Scientist: The target is segregation and condensation protein B from *Ligilactobacillus hayakitensis*, perhaps one domain of it.
Target sequence: MMLSNQAKIESLLFVSGKEGITSKELSKLTNLSKPDLIEELNNLIHKYNNDVNTSLQIIQADDCYKIVTKREFSDLIKQYLSSQSVTELSGATLEVLAIIAYKQPITRIEVDEIRGVKSSSIFQKLQLLKLIKEHGRKDAPGHPILYKTTTKFLDYFGISSLDELPEIEENNQSNDDFMMLFNQTTIDLNEEE
Starting binder, the first parent: DLKEIIKIIKELFKAFKKDPKGFFKDPKNREKLKKVLKYAKKKGILDQVMFLLYAYFYLYARSNPDATDEQVDNFKKFFTKELRKILQ

This is the structural model for those sequences.
Amino acid sequence: MMLSNQAKIESLLFVSGKEGITSKELSKLTNLSKPDLIEELNNLIHKYNNDVNTSLQIIQADDCYKIVTKREFSDLIKQYLSSQSVTELSGATLEVLAIIAYKQPITRIEVDEIRGVKSSSIFQKLQLLKLIKEHGRKDAPGHPILYKTTTKFLDYFGISSLDELPEIEENNQSNDDFMMLFNQTTIDLNEEE
Amino acid sequence: DLKEIIKIIKELFKAFKKDPKGFFKDPKNREKLKKVLKYAKKKGILDQVMFLLYAYFYLYARSNPDATDEQVDNFKKFFTKELRKILQ
């Protein structure tokens, strides 16, 4: 099954994102002559502009083409973006973030060992939020990915470096009465809530 | 803002270390924690404050060489439950 030229152009516009792509590059990648390419681009532009059921349009600046959202959706998109803040992180997500912040560079397996449970979905969420990033690979079997916090993490917490995070005392006590108490005190906490 | 809250959290953590069995039973400590969490929610920094609370209390408990996984898990469940009650 042969791919249509309009579909090829559309896919390249989509992948190129905000940077956009030139007609020269599009011509090279699609094997279309520049006249044929420009005709296909104009057809795509008219298709998007005339379709009230799509939020997308194609804009041109000089020789660069970009696929973007139509202006009339700007307020809806702003509403969505304001709701995508880093607020409302779950307790488990904050646990993982705290471990990474204080133990980085660290692998997911090492975080899982500290937590006693798997954290893969939480790592995906933290990467999506851009609070953590990959930072090389550990020199160990399997060469697992190392993770660190990002500049966005620093901005989110209003600090300029990790040194501004408060130091956390290591618990060097061999026996902690509080920990033993909570292991055995669930009965006292079972009153009607 | 966050720097002032860090001072209060450090005070709460020192009180916790001094009397871990009585810390959450003391209404003064619970009220101070409640004020910090409600202020943080009002100012839109609740996630930052929750992060610091988990770092101070959870990582401290986790670093105890003699603490079992069950003891740390019980503490985490208790800590999360108390914070949830305070935020309601």

Colleague: Everything here is computed: a model predicts each structure, and its view of the interface, not a laboratory test, decides each outcome.

Scientist: Start with the loop between the binder's helices 4 and 5, where Asp66 touches the target's Ser174. Suppose someone swapped in Asp66 to Glu. Would that be an upgrade for predicted binding?

Colleague: No, more of a wash, so the parent stays. Glu66 loses Ser174 and just grazes the target's Met179, while binder Gln71 lets go of Met179. The charge is unchanged, which may be why little shifts.

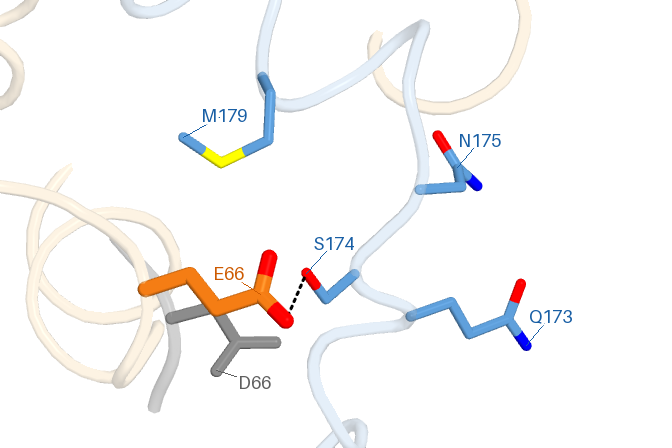
Close-up of Asp66 to Glu, with the old side chain in gray, the new one in orange and the target's Gln173, Ser174, Asn175 and Met179 in blue. Only one of the repeated predictions is pictured each time, with dashes for its possible hydrogen bonds; the description keeps to bonds found in a majority of the models.

Scientist: Next, a double mutant. Tyr56, on binder helix 4, sits on the target's Pro166. Lys76, on helix 5, has a salt bridge with the target's Glu95 but lies near its Arg115, a like charge. So if I introduce Tyr56 to Phe and Lys76 to Ser, does predicted binding go down?

Colleague: No, it goes up, and by a lot. This mutant becomes the parent. Phe56 keeps Pro166 and adds the target's Ile168, and Ser76 hydrogen-bonds to Glu95. Losing a hydroxyl beside greasy residues may help, but the pair can't be separated.

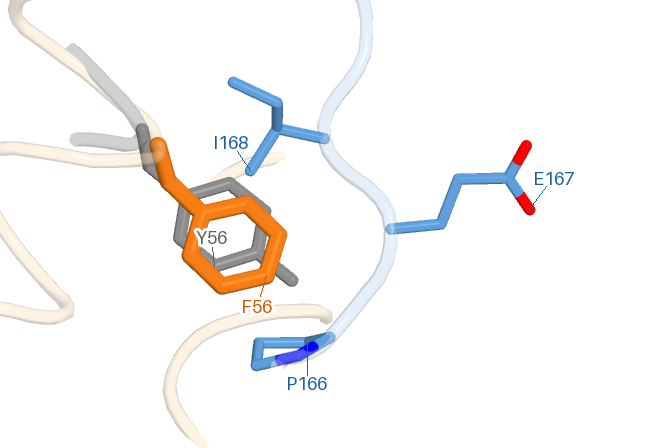
Close-up of Tyr56 to Phe, with the target's Pro166, Glu167 and Ile168.

Scientist: Now Pro20, on binder helix 2 against the target's Phe178, goes to Asp, and Phe56, on Pro166 and Ile168, goes to Leu. Would the Pro20 to Asp, Phe56 to Leu variant outcompete the parent for the target?

Colleague: Plausibly not; it is predicted to lose badly, and the parent stays. Leu56 keeps both contacts. Asp20 still touches Phe178 but brings its negative charge near the target's Asp176, a plausible source of trouble. Binder Phe51 also loses the target's Ala101 and Tyr102. Neither mutation can be blamed alone.

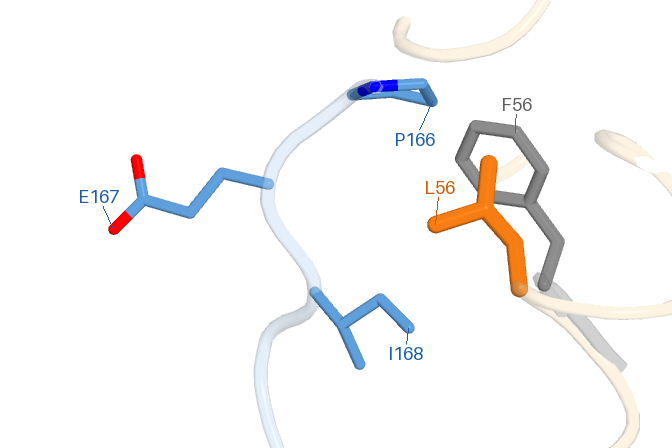
Close-up of Phe56 to Leu, with the target's Pro166, Glu167 and Ile168.

Scientist: On helix 5, the binder's Thr80 hardly reaches the target's Gly91. Suppose someone swapped in Thr80 to Glu. Would that be an upgrade for predicted binding?

Colleague: Yes, an upgrade, and it becomes the parent. Glu80 hydrogen-bonds to the backbone of Gly91 and rests against it, and binder Arg84 gains a hydrogen bond to the backbone of the target's Leu89. The longer, polar side chain probably makes that reach possible.

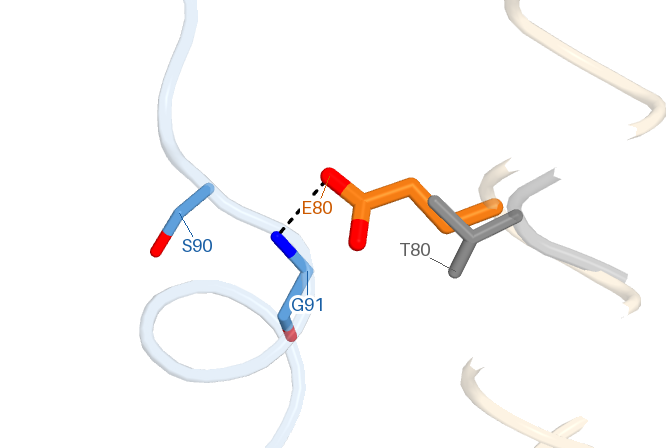
Close-up of Thr80 to Glu, with the target's Ser90 and Gly91.

Scientist: Leu46, on binder helix 4, touches the target's Glu88. So if I introduce Leu46 to Arg, does predicted binding go down?

Colleague: Yes, it drops, and the parent stays. Arg46 still touches Glu88 and hydrogen-bonds to the backbone of the target's Leu89, but Arg84 loses its own bond there. One bond may simply replace another; that doesn't fully explain a loss.

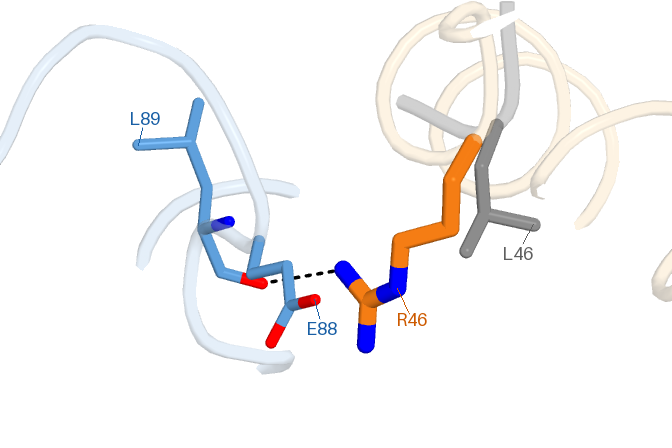
Close-up of Leu46 to Arg, with the target's Glu88 and Leu89.

Scientist: Four at once: Asp47 to Asn, Asn64 to Met, Asp73 to His and Phe78 to Tyr. On binder helix 4, Asp47 touches the target's Val86, Glu88, Leu89 and Tyr156, with hydrogen bonds to Tyr156 and the backbone of Leu89. Asn64, in the loop, touches Asn171, Phe178 and Phe182. On helix 5, Asp73 has no steady contact and Phe78 meets Thr185. Would this variant outcompete the parent for the target?

Colleague: Yes, plausibly it would, and it becomes the parent. Asn47 loses Val86 but adds a hydrogen bond to the backbone of the target's Thr87, keeping the other two. Met64 adds Ser174 and Met179, Tyr78 adds Asp188 and Leu189, and His73 still touches nothing steadily. Removing a negative charge near Glu88 may help, but the gain belongs to the group.

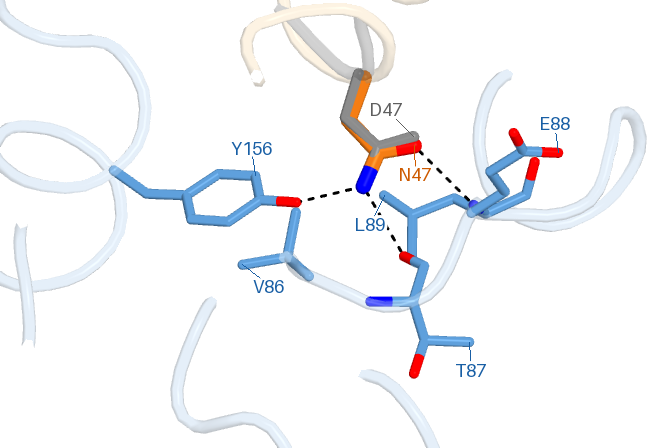
Close-up of Asp47 to Asn, with the target's Val86, Thr87, Glu88, Leu89 and Tyr156.

Scientist: Lys77, on binder helix 5, lies on the target's Leu189. Suppose someone swapped in Lys77 to Glu. Would that be an upgrade for predicted binding?

Colleague: No, more of a wash; the parent stays. Glu77 keeps Leu189. Against a greasy neighbor, the sign of the charge may matter little.

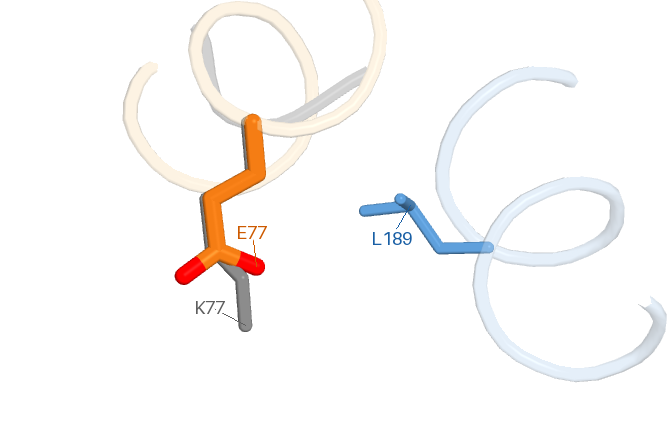
Close-up of Lys77 to Glu, with the target's Leu189.

Scientist: The parent's Tyr78 touches the target's Thr185, Asp188 and Leu189. So if I introduce Tyr78 to Ile, does predicted binding go down?

Colleague: No, it holds steady, and the parent stays. Ile78 keeps Thr185, swaps the other two for the target's Gln184 and Ile187, and contacts elsewhere come and go. Both side chains offer greasy surface, which may be enough here.

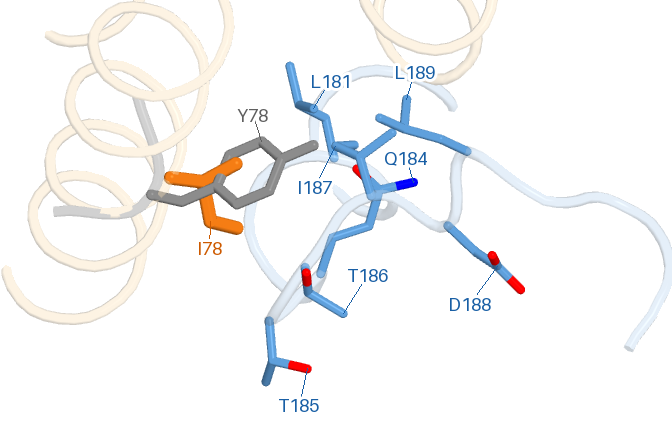
Close-up of Tyr78 to Ile, with the target's Leu181, Gln184, Thr185, Thr186, Ile187, Asp188 and Leu189.

Scientist: Also on helix 5, binder Asn74 hydrogen-bonds to the target's Thr186 and touches Leu189. Would the Asn74 to Lys variant outcompete the parent for the target?

Colleague: Plausibly not; they look evenly matched in the predictions, so the parent stays. Lys74 touches both residues and moves its hydrogen bond to the target's Asn190. That exchange may offset small losses elsewhere, such as Phe56 on Ile168.

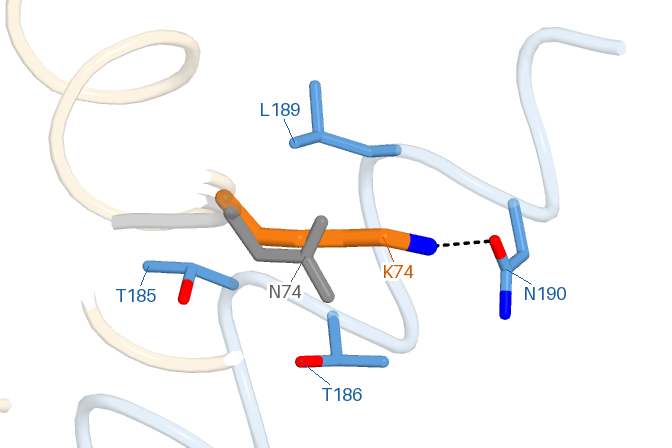
Close-up of Asn74 to Lys, with the target's Thr185, Thr186, Leu189 and Asn190.

Scientist: Lys21, on binder helix 2, touches the target's Met180. Suppose someone swapped in Lys21 to Asn. Would that be an upgrade for predicted binding?

Colleague: No, more of a wash; the parent stays. Asn21 keeps the Met180 contact, and nothing else changes, so the lysine's charge seems to do little here.

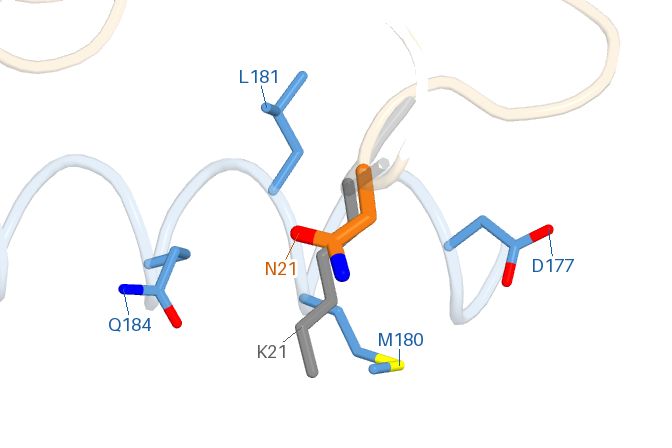
Close-up of Lys21 to Asn, with the target's Asp177, Met180, Leu181 and Gln184.

Scientist: Another group: Ile6 to Ser, Phe13 to Gly, Tyr54 to Val and Lys77 to Arg. On binder helix 1, Ile6 touches the target's Pro166 and Phe13 touches Glu169. Tyr54, on helix 4, covers Gly91, Leu94 and Glu95; Lys77 sits on Leu189. So if I introduce all four, does predicted binding go down?

Colleague: Yes, it drops sharply, and the parent stays. Ser6 scarcely meets Pro166, Gly13 touches nothing steadily, Val54 gives up Gly91, and Arg77 keeps Leu189. Three side chains shrink, so lost contact surface is the likely theme, though no one mutation can be singled out.

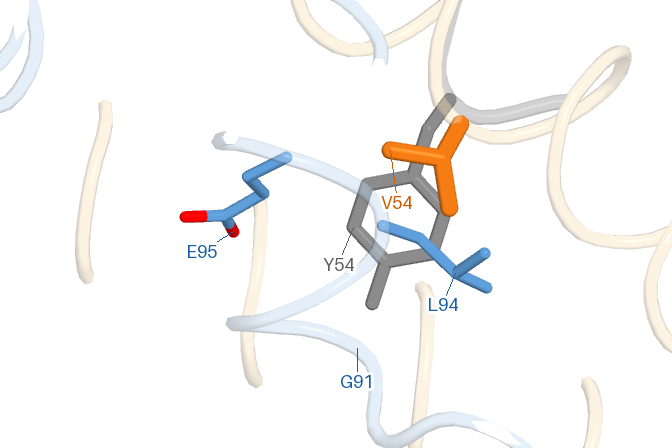
Close-up of Tyr54 to Val, with the target's Gly91, Leu94 and Glu95.

Scientist: Leu52, on binder helix 4, rests on the target's Pro166, and Tyr78 still covers Thr185, Asp188 and Leu189. Would the Leu52 to Ser, Tyr78 to His variant outcompete the parent for the target?

Colleague: No, plausibly it would lose by a wide margin; the parent stays. Ser52 has no steady contact, and His78 keeps only Thr185. Since Ile78 also gave up Asp188 and Leu189 at no predicted cost, suspicion leans toward the small, polar Ser52, without proof.

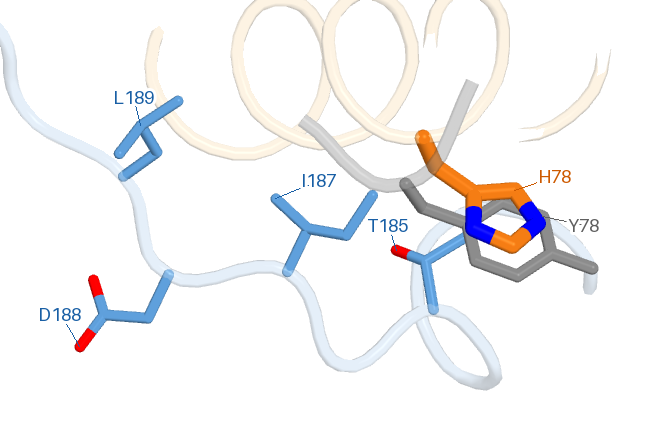
Close-up of Tyr78 to His, with the target's Thr185, Ile187, Asp188 and Leu189.

Scientist: Met50, on binder helix 4, sits on the target's Leu94. Suppose someone swapped in Met50 to Leu. Would that be an upgrade for predicted binding?

Colleague: No, more of a wash; the parent stays. Leu50 keeps Leu94, one greasy side chain standing in for another, while Asp66 loses Ser174.

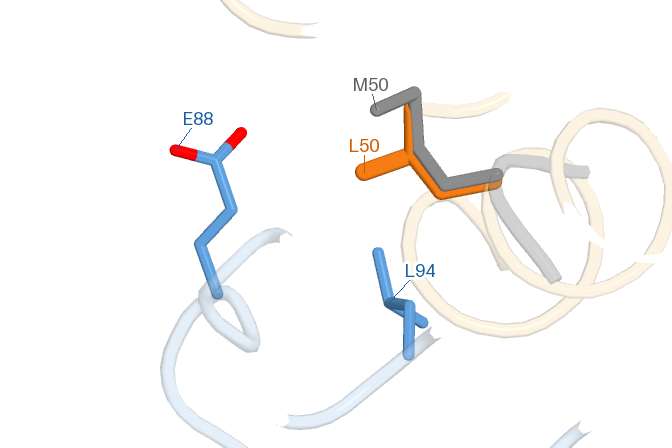
Close-up of Met50 to Leu, with the target's Glu88 and Leu94.

Scientist: Lys41, on binder helix 3, only brushes the target's Glu88. So if I introduce Lys41 to Arg, does predicted binding go down?

Colleague: No, it holds steady, and the parent stays. Arg41 does form a salt bridge with Glu88, yet no gain is predicted. The cost of pulling charges out of water may cancel the benefit.

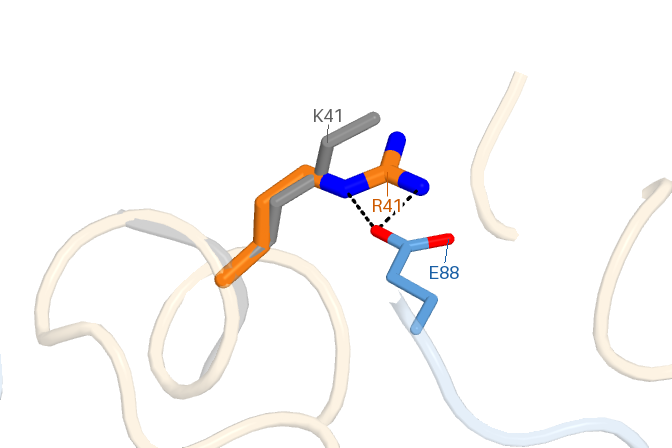
Close-up of Lys41 to Arg, with the target's Glu88.

Scientist: Four more: Lys17 to Arg, Arg62 to Leu, Phe75 to Asn and Glu80 to Leu. Binder Lys17, on helix 1, has a salt bridge with the target's Glu169. Arg62, on helix 4, hydrogen-bonds to the backbone of Ile114. On helix 5, Phe75 covers Leu181 and Phe182, and Glu80 holds the backbone of Gly91. Would this variant outcompete the parent for the target?

Colleague: No, plausibly it would lose heavily, so the parent stays. Arg17 loses the salt bridge, Leu62 touches Ile114 without the hydrogen bond, Asn75 keeps only Phe182, and Leu80 trades Gly91 for the target's Leu94. Polar partners and greasy cover disappear together, so the blame is shared.

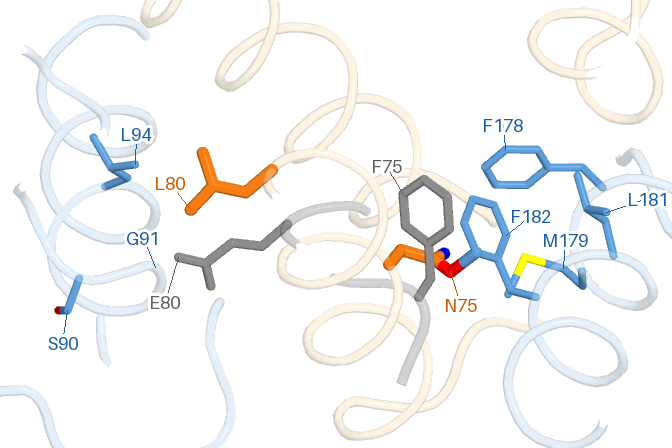
Close-up of Phe75 to Asn and Glu80 to Leu, with the target's Ser90, Gly91, Leu94, Phe178, Met179, Leu181 and Phe182.

Scientist: Back to the loop: Pro65 touches the target's Asn172 and Gln173, and Ala67 touches Phe182. Suppose someone swapped in Pro65 to Leu and Ala67 to Arg. Would that be an upgrade for predicted binding?

Colleague: No, a severe downgrade; the parent stays. Leu65 keeps only Asn172, and Arg67 leaves Phe182 to graze Met179. Binder Phe16 and Pro20 both lose the target's Leu181. A large, charged side chain in place of small Ala67 may disturb the fit, but the two weren't tried apart.

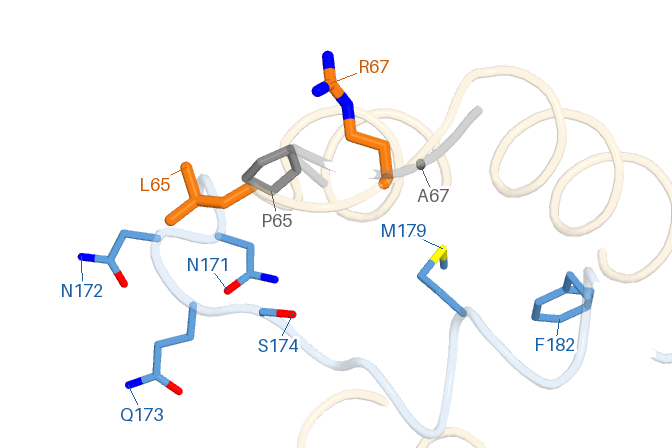
Close-up of Pro65 to Leu and Ala67 to Arg, with the target's Asn171, Asn172, Gln173, Ser174, Met179 and Phe182.

Scientist: One more group: Phe13 to Tyr, Lys17 to Gln, Asn47 to Tyr and Leu59 to Arg. Phe13 and Lys17 both meet the target's Glu169, Lys17 through a salt bridge. Asn47 hydrogen-bonds to Tyr156 and the backbones of Thr87 and Leu89. Leu59, on helix 4, nestles among Ala98, Ile99, Tyr102 and Ile168. So if I introduce all four, does predicted binding go down?

Colleague: Yes, it drops drastically, and the parent stays. The model can't place this mutant reliably on the target, so there are no new contacts to interpret. A charged Arg59 among greasy residues is a reasonable suspect, no more.

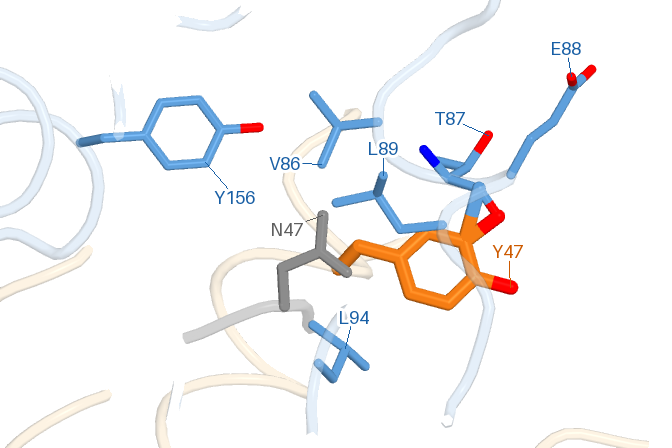
Close-up of Asn47 to Tyr, with the target's Val86, Thr87, Glu88, Leu89, Leu94 and Tyr156.

Scientist: Which design finishes on top?

Colleague: The four-mutation mutant with Asn47, Met64, His73 and Tyr78, which also carries Phe56, Ser76 and Glu80. It is predicted to be far better than the start.
Final binder: DLKEIIKIIKELFKAFKKDPKGFFKDPKNREKLKKVLKYAKKKGILNQVMFLLYAFFYLYARSMPDATDEQVHNFSKYFEKELRKILQ

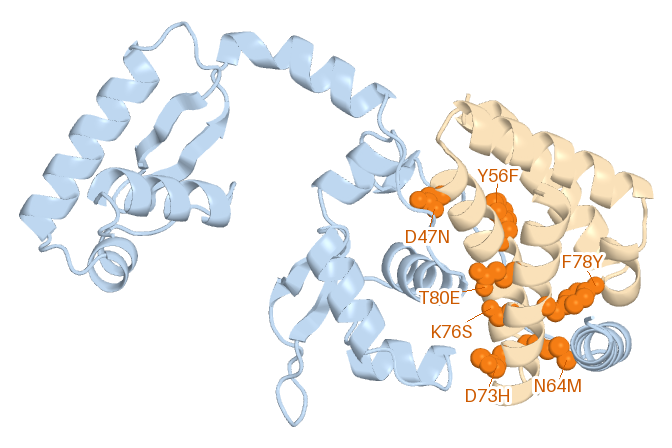
The whole final complex, target in pale blue and binder in pale orange, with the side chains that differ from the start as orange spheres.

Scientist: So what does this target want from a binder?

Colleague: The predictions favor a greasy face on helix 4. Phe51 and Leu59 cover the target's Ala98 and Tyr102, while Leu52 and Phe56 cover Pro166. Position 50 accepts Met or Leu. At the other end, Phe16, Pro20, Met64 and Phe75 meet Phe178, Leu181 or Phe182, so greasy side chains suit that area too.

Scientist: And the polar positions?

Colleague: They work at the rim. Glu80 on the backbone of Gly91 is the clearest case, because that mutation was tried alone and improved the prediction. Asn47, Arg62 and Arg84 also hold target backbone, and Lys17 pairs with Glu169; both replacements of Lys17 came in groups that lost heavily.

Scientist: What should I avoid?

Colleague: Arg at 46, which is predicted to hurt by itself. Be wary of Asp at 20, Ser at 52, Arg at 59 or 67, and Asn at 75, though each was tried only in company. Positions 21, 41, 66 and 74 tolerated their single mutations, as did 77 with Glu and 78 with Ile, so they offer freedom rather than obvious gains. Whether any of these designs truly binds remains unknown.